A helical minibinder against a Brevibacillus di-iron protein

The starting design is a 72-residue minibinder that lays two helices against a largely helical surface of its target, the iron-sulfur cluster repair di-iron protein from Brevibacillus. All structures and binding effects described here are computed, not measured.

Target sequence: MLEYESDFAMKKKHEHILLSYLYNDHSELDGKLKHILSLIRYGTKWNEALHEDLHRFLQFLQTDFRRHIMVEDDILFFTLTSRLATLEEPLLLIKSEHDRLLEISDRIGTELNQCVQLEQKTSTMVCLLKQFDELFEEHTIKEDRVLYPMANKLLTLAEKDSLYQTISKHYK

Starting design: PTPEEREQLFTAVAYTLMPLHDAATAAEEFKEQIEASGDGAERERLRRLRAGSLRKRDQALRDLNNYLDMLE

Structure prediction before any mutation:
Amino acid sequence: MLEYESDFAMKKKHEHILLSYLYNDHSELDGKLKHILSLIRYGTKWNEALHEDLHRFLQFLQTDFRRHIMVEDDILFFTLTSRLATLEEPLLLIKSEHDRLLEISDRIGTELNQCVQLEQKTSTMVCLLKQFDELFEEHTIKEDRVLYPMANKLLTLAEKDSLYQTISKHYK
Amino acid sequence: PTPEEREQLFTAVAYTLMPLHDAATAAEEFKEQIEASGDGAERERLRRLRAGSLRKRDQALRDLNNYLDMLE
């Protein structure tokens, strides 16, 4: 019995919509990432469909995922450290993971150009996608299990409502 | 809990990120060593070490849940 995994989704049902929004971003990226990994791992030869799927995934990383990180770094984490200064050091750890994930995302973009030029699924692309997947999984465990539940309890309802309105208005 | 006790609990929650990070880092390092290893016995030893790191992660998550419950 996996005591953490089976109960995790039930706990999320009781969080404020701000946290549900952020968690759903993680679920969306995970779904897209698993789809891409399934195409890469199971011998899909380089073809136009794979190229389009990788390009679409990279666009998602460069837009929606980058926006998600900006919301966390510039709005949520800033608010949390303003409420309790001792949170700064742990949140810098999470922000460093954001930097690493974006760095891998940029490397995937450069490597896609190589895959297109060579007309092949390069081993470097496979490695980069696996590295992203591993780091993203461990990163989201920290956010989903630690930071989001903590933020839900630390911030007042009014603060969470205000942050969600800001995010909805400016960061869609 | 008092306001000071709540602040201490939130700090404790946030600092569970350190053992979570350390365990994840160790597990990734073992994974890289497993992928580089050509020896079956060494891979098995490394898999056991990685499993231990993942158990430390899971323990930190349990400690976290206890702290969060105290914030009810």

The binder's first helix supplies most of the interface. Near its beginning, F10 and V13 meet a nonpolar patch around target M150, while A14, Y15 and M18 gather around target P90. Farther along, binder L17, L20 and H21 lie against target K142, and binder A24, E28 and K31 face the acidic target pair E134 and E138. The second helix adds L61, L64 and L68, which cover the target from I141 to K153.

The first variant carries T16F and D58W, which are predicted to be highly detrimental to binding relative to the starting design. Neither original residue keeps a steady contact with the target, and with both replaced by aromatics the binder can no longer be placed reliably. The bulky rings may disturb the arrangement of its helices, but there are no contacts to judge from. The starting design remains the current lead.

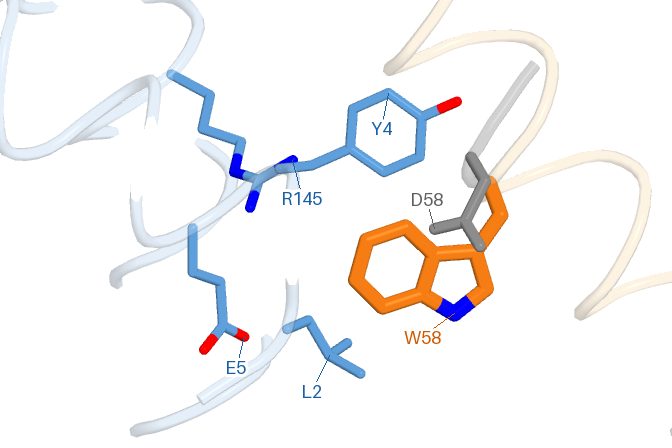
Binder edit D58W is shown with target L2, Y4, E5 and R145, with the old side chain gray, the new one orange and target residues blue. Only one of the repeated predictions is pictured each time, with dashes for its possible hydrogen bonds; the discussion ignores those that don't recur across predictions.

The binder is next changed by M18F, and what follows is a large enhancement of predicted binding. The methionine rests on target E89 and P90; the phenylalanine keeps both and also reaches target L93. Elsewhere, binder K31 loses its salt bridge to target E134. A rigid ring is a reasonable partner for proline and leucine, but the added contact alone does not explain so large a gain, which may owe as much to removing the flexible methionine. This variant becomes the current lead.

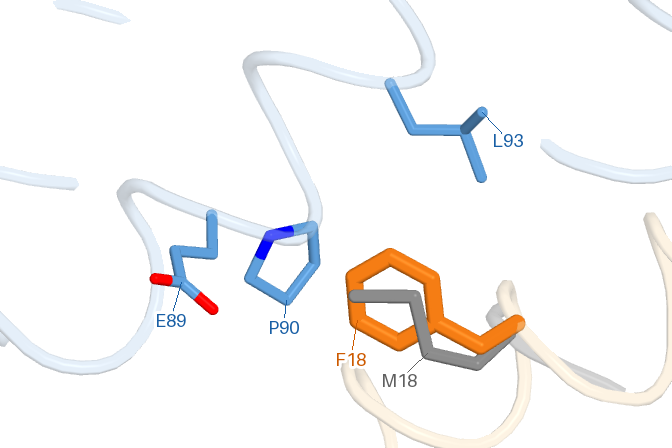
Binder edit M18F is shown with target E89, P90 and L93.

Computed against the current lead, H21R with L64A comes out positive for binding. Arginine lies against target L93 and K142 as histidine does, though without the histidine's hydrogen bond to target E97. On the second helix, alanine keeps target V146 and gives up target R145. Contacts seen in the starting design also return: binder R57 pairs with target E138, binder L61 meets target I141, and binder L68 meets target M150. The smaller residue may let that helix settle more comfortably, but neither edit can be credited alone. Both are carried forward.

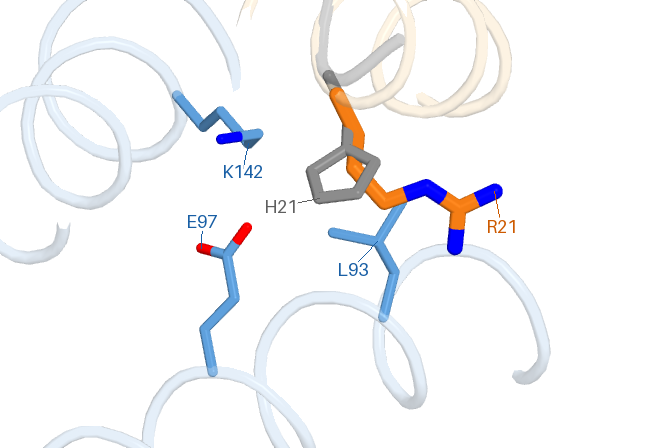
Binder edit H21R is shown with target L93, E97 and K142.

Introduced into the current lead, E72I produces no net change in predicted binding. The glutamate at the binder's tail only grazes target K153, and isoleucine finds no lasting partner. Binder L71 gains a backbone hydrogen bond to target K153, while binder R21 slips off target K142. The terminal side chain seems to contribute little, and the edit is not kept.

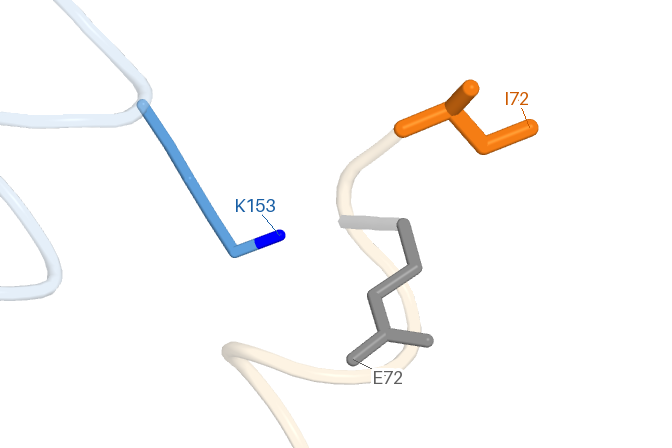
Binder edit E72I is shown with target K153.

According to the prediction, the variant with E7S and K31H binds about as well as the current lead. The edits lie toward opposite ends of the first helix. Serine only brushes target L84, on which the longer glutamate rests, and histidine loses the lysine's faint contact with target E134. Both positions appear peripheral, and the current lead stands.

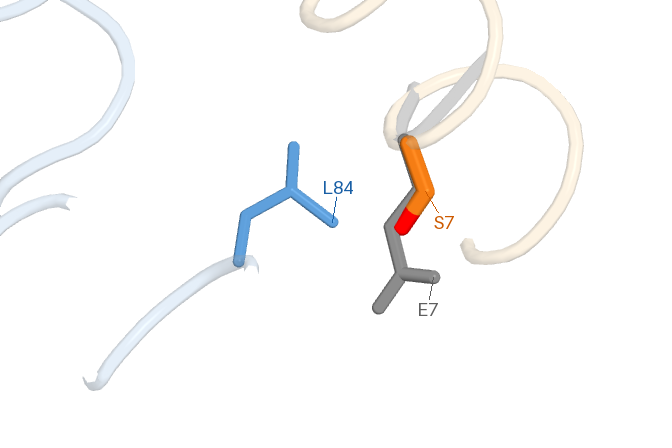
Binder edit E7S is shown with target L84.

A24Q and E28R together are likely, relative to the current lead, to benefit binding in the model. Alanine simply touches target E138, whereas glutamine also hydrogen bonds to that residue's backbone and to target K142. At binder position 28, glutamate holds a negative charge close to target E134; arginine lies along target E134 and E138 and forms a salt bridge with the latter. Binder R57 loses its own bridge to target E138, and binder L61 gains target Y4. Better matched charges and added hydrogen bonds plausibly account for the gain, though their shares cannot be separated. Both edits enter the current lead.

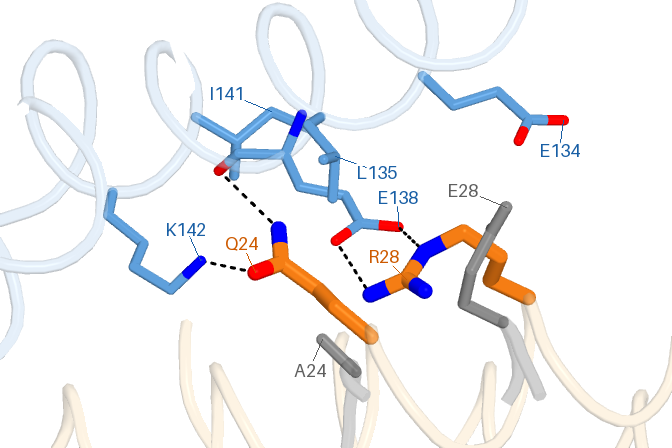
Binder edits E28R and A24Q are shown with target E134, L135, E138, I141 and K142.

When the binder is changed by Y15L, there is no net effect on predicted binding. The tyrosine on the first helix leans against target P90, which the shorter leucine scarcely reaches. That contact seems dispensable, perhaps because binder A14 and F18 also cover the proline. Tyrosine is retained.

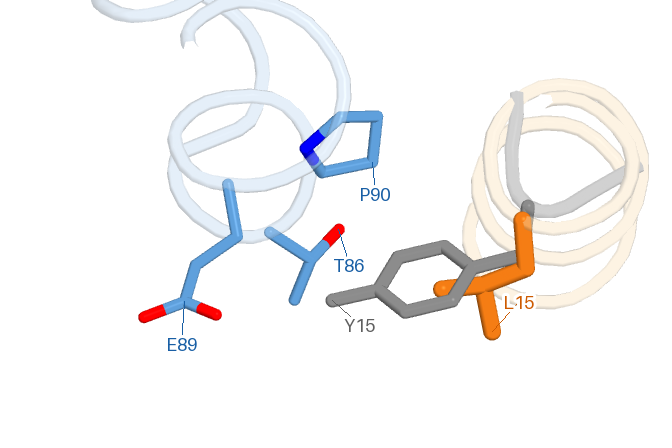
Binder edit Y15L is shown with target T86, E89 and P90.

For A14F with L20Y, the computed outcome against the current lead is strongly negative. Alanine touches only target P90, while phenylalanine extends among target L87, L91, L147 and M150 as well. Tyrosine lies on target K142 much as leucine does. Farther along the helix, however, binder R21 leaves target K142, binder Q24 loses its hydrogen bond to the backbone of target E138, and binder R28 no longer rests on that glutamate. One or both rings may shift the helix, so that local contact is gained at the expense of the wider fit. Neither edit is kept.

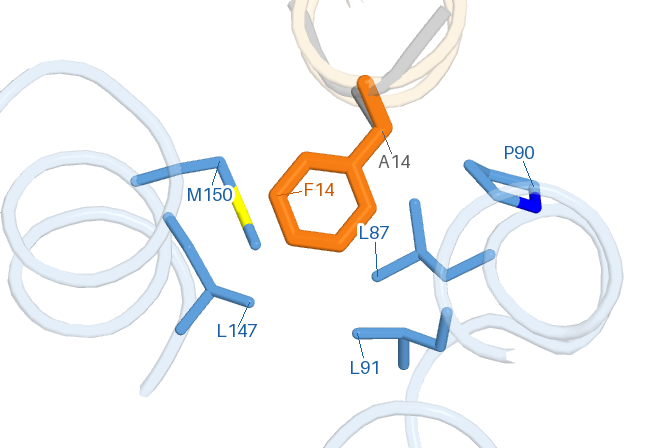
Binder edit A14F is shown with target L87, P90, L91, L147 and M150.

Placed in the current lead, V13I leaves modelled binding essentially unchanged. Valine and isoleucine both sit against target M150, and elsewhere binder L71 settles onto target K153. The extra carbon finds no new partner, so these similar branched side chains appear interchangeable here. Valine stays.

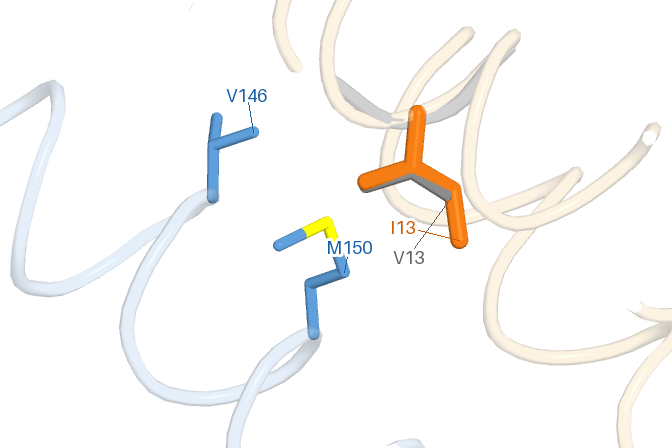
Binder edit V13I is shown with target V146 and M150.

The variant with F18D and L61V is predicted to bind much like the current lead. Aspartate gives up the ring's contacts with target E89 and P90 and only skims target L93. On the second helix, valine keeps target R145 but falls short of target Y4 and I141, and binder N65 loses its hydrogen bond to target K11. The contacts do not explain why these losses cost so little, and the result cautions against treating a ring at binder position 18 as essential. The edits are not adopted.

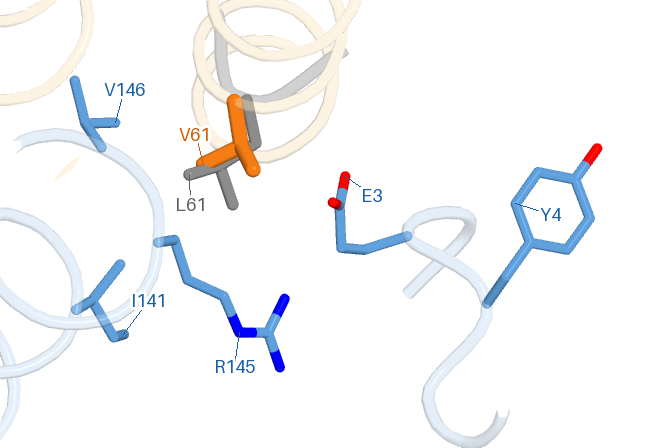
Binder edit L61V is shown with target E3, Y4, I141, R145 and V146.

L17E and L20D are expected to be highly detrimental to binding relative to the current lead. Binder L17 sits in the middle of the interface among target I94, K142 and V146, and glutamate retains only the valine. Aspartate replaces the nonpolar contact of binder L20 with a salt bridge to target K142, while binder R21, Q24 and R28 each lose some of their hold. Carboxylates are costly to remove from water, and the new salt bridge probably cannot repay that cost and the lost packing. Either edit could dominate, and both leucines stay.

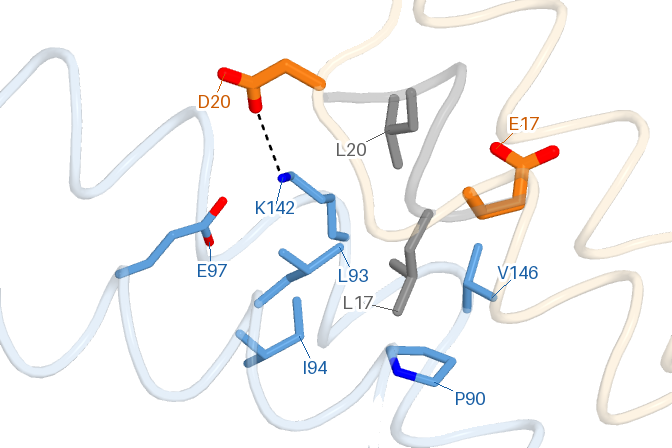
Binder edits L17E and L20D are shown with target P90, L93, I94, E97, K142 and V146.

The binder is changed by F10G and A14I, with no net effect on computed binding. Phenylalanine covers target M150, K153 and L154, whereas glycine makes only glancing contact with target L87 and M150. One turn along, isoleucine keeps the alanine's contact with target P90 and adds target L87, L147 and M150. New polar contacts appear nearby, including a salt bridge from binder E7 to target R83. These gains may offset the missing ring, but the current lead is unchanged.

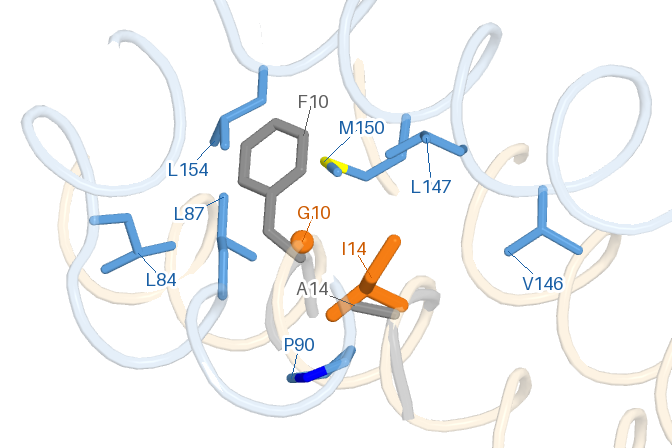
Binder edits A14I and F10G are shown with target L84, L87, P90, V146, L147, M150 and L154.

Computed against the current lead, F18Y with N65E is flat for binding. Tyrosine preserves the ring's contacts with target P90 and L93 and hydrogen bonds to the backbone of target E89. On the second helix, glutamate loses the asparagine's hydrogen bond to target K11 and, despite its opposite charge, forms no stable pair with that lysine. The effects may cancel, or both may be small. Neither edit is carried forward.

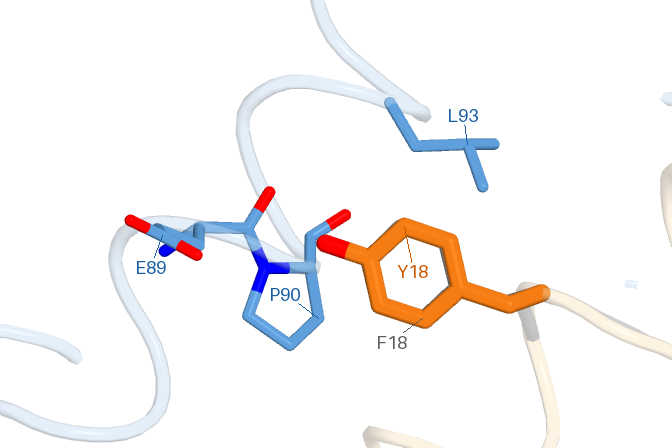
Binder edit F18Y is shown with target E89, P90 and L93.

Introduced together, R28N and L71T produce no net change in predicted binding from the current lead. Asparagine gives up the arginine's salt bridge to target E138 but stays against target E134 and hydrogen bonds to it, while binder K31 loses the bridge it makes there in the current lead. Threonine in the binder's tail, like leucine, hardly reaches target K153. A neutral hydrogen bond donor thus seems to serve about as well as a positive charge beside the acidic pair. The current lead is retained.

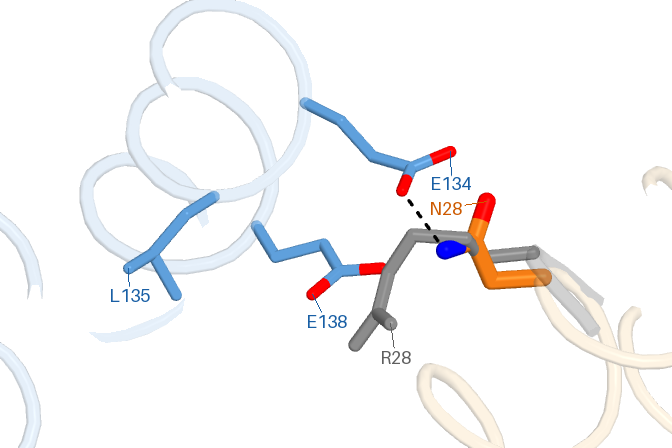
Binder edit R28N is shown with target E134, L135 and E138.

According to the prediction, the variant with A14L and K31A binds much the same as the current lead. Leucine reaches beyond target P90 to target L87, L91, L147 and M150, while alanine removes the lysine's salt bridge to target E134. Leucine meets the same neighbours as phenylalanine at binder position 14, without the losses at binder R21, Q24 and R28. This suggests that the earlier setback comes from the ring's shape or from L20Y, rather than from filling this space at all. The edits are not kept.

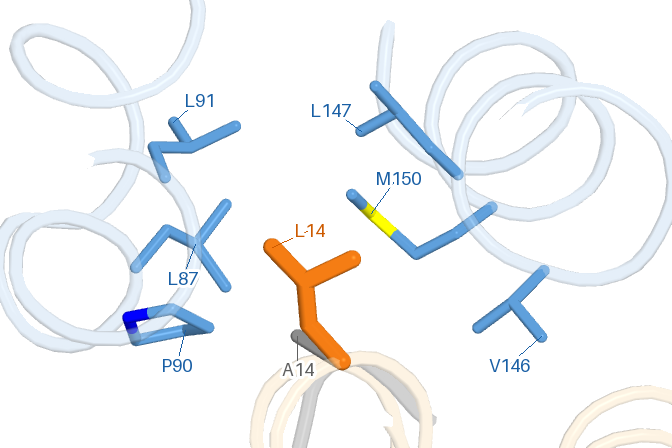
Binder edit A14L is shown with target L87, P90, L91, V146, L147 and M150.

The best design of the series carries M18F, H21R, A24Q, E28R and L64A. It is predicted to bind far better than the starting design, and its interface is modelled with confidence.

Final design: PTPEEREQLFTAVAYTLFPLRDAQTAAREFKEQIEASGDGAERERLRRLRAGSLRKRDQALRDANNYLDMLE

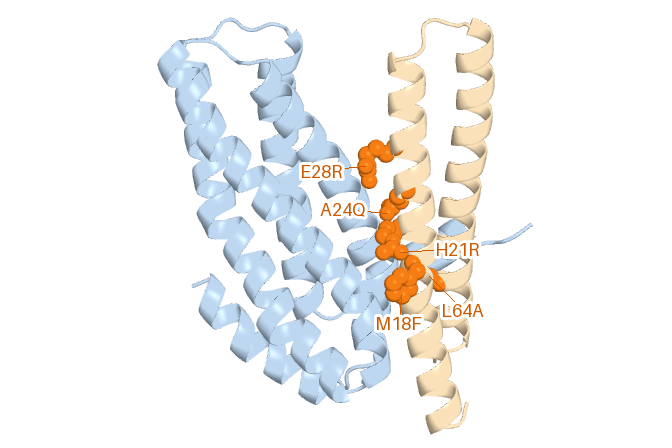
The final complex is shown with the target pale blue, the binder pale orange and the side chains that differ from the start as orange spheres.

Against this target, the predictions favor a first helix with a nonpolar centre and a polar far end. Binder L17 and L20 supply the centre, around target I94, K142 and V146. Phenylalanine is strongly preferred to methionine at binder position 18, although tyrosine and even aspartate are tolerated alongside other edits. Facing target E134 and E138, the favored combination is glutamine at binder position 24 with arginine or asparagine at 28, in place of alanine and glutamate. Binder R21 and A64 are favored as a pair, with binder L61 and L68 extending the nonpolar contact along the second helix. Binder position 14 accepts alanine or, in the combinations tried, a larger aliphatic residue, and the edits at the edges and tail make little difference.

The predictions disfavor acidic residues together at binder positions 17 and 20, aromatic rings together at 14 and 20, and bulky aromatics together at 16 and 58. They suggest that an added contact or salt bridge is best judged by whether the rest of the interface stays in place.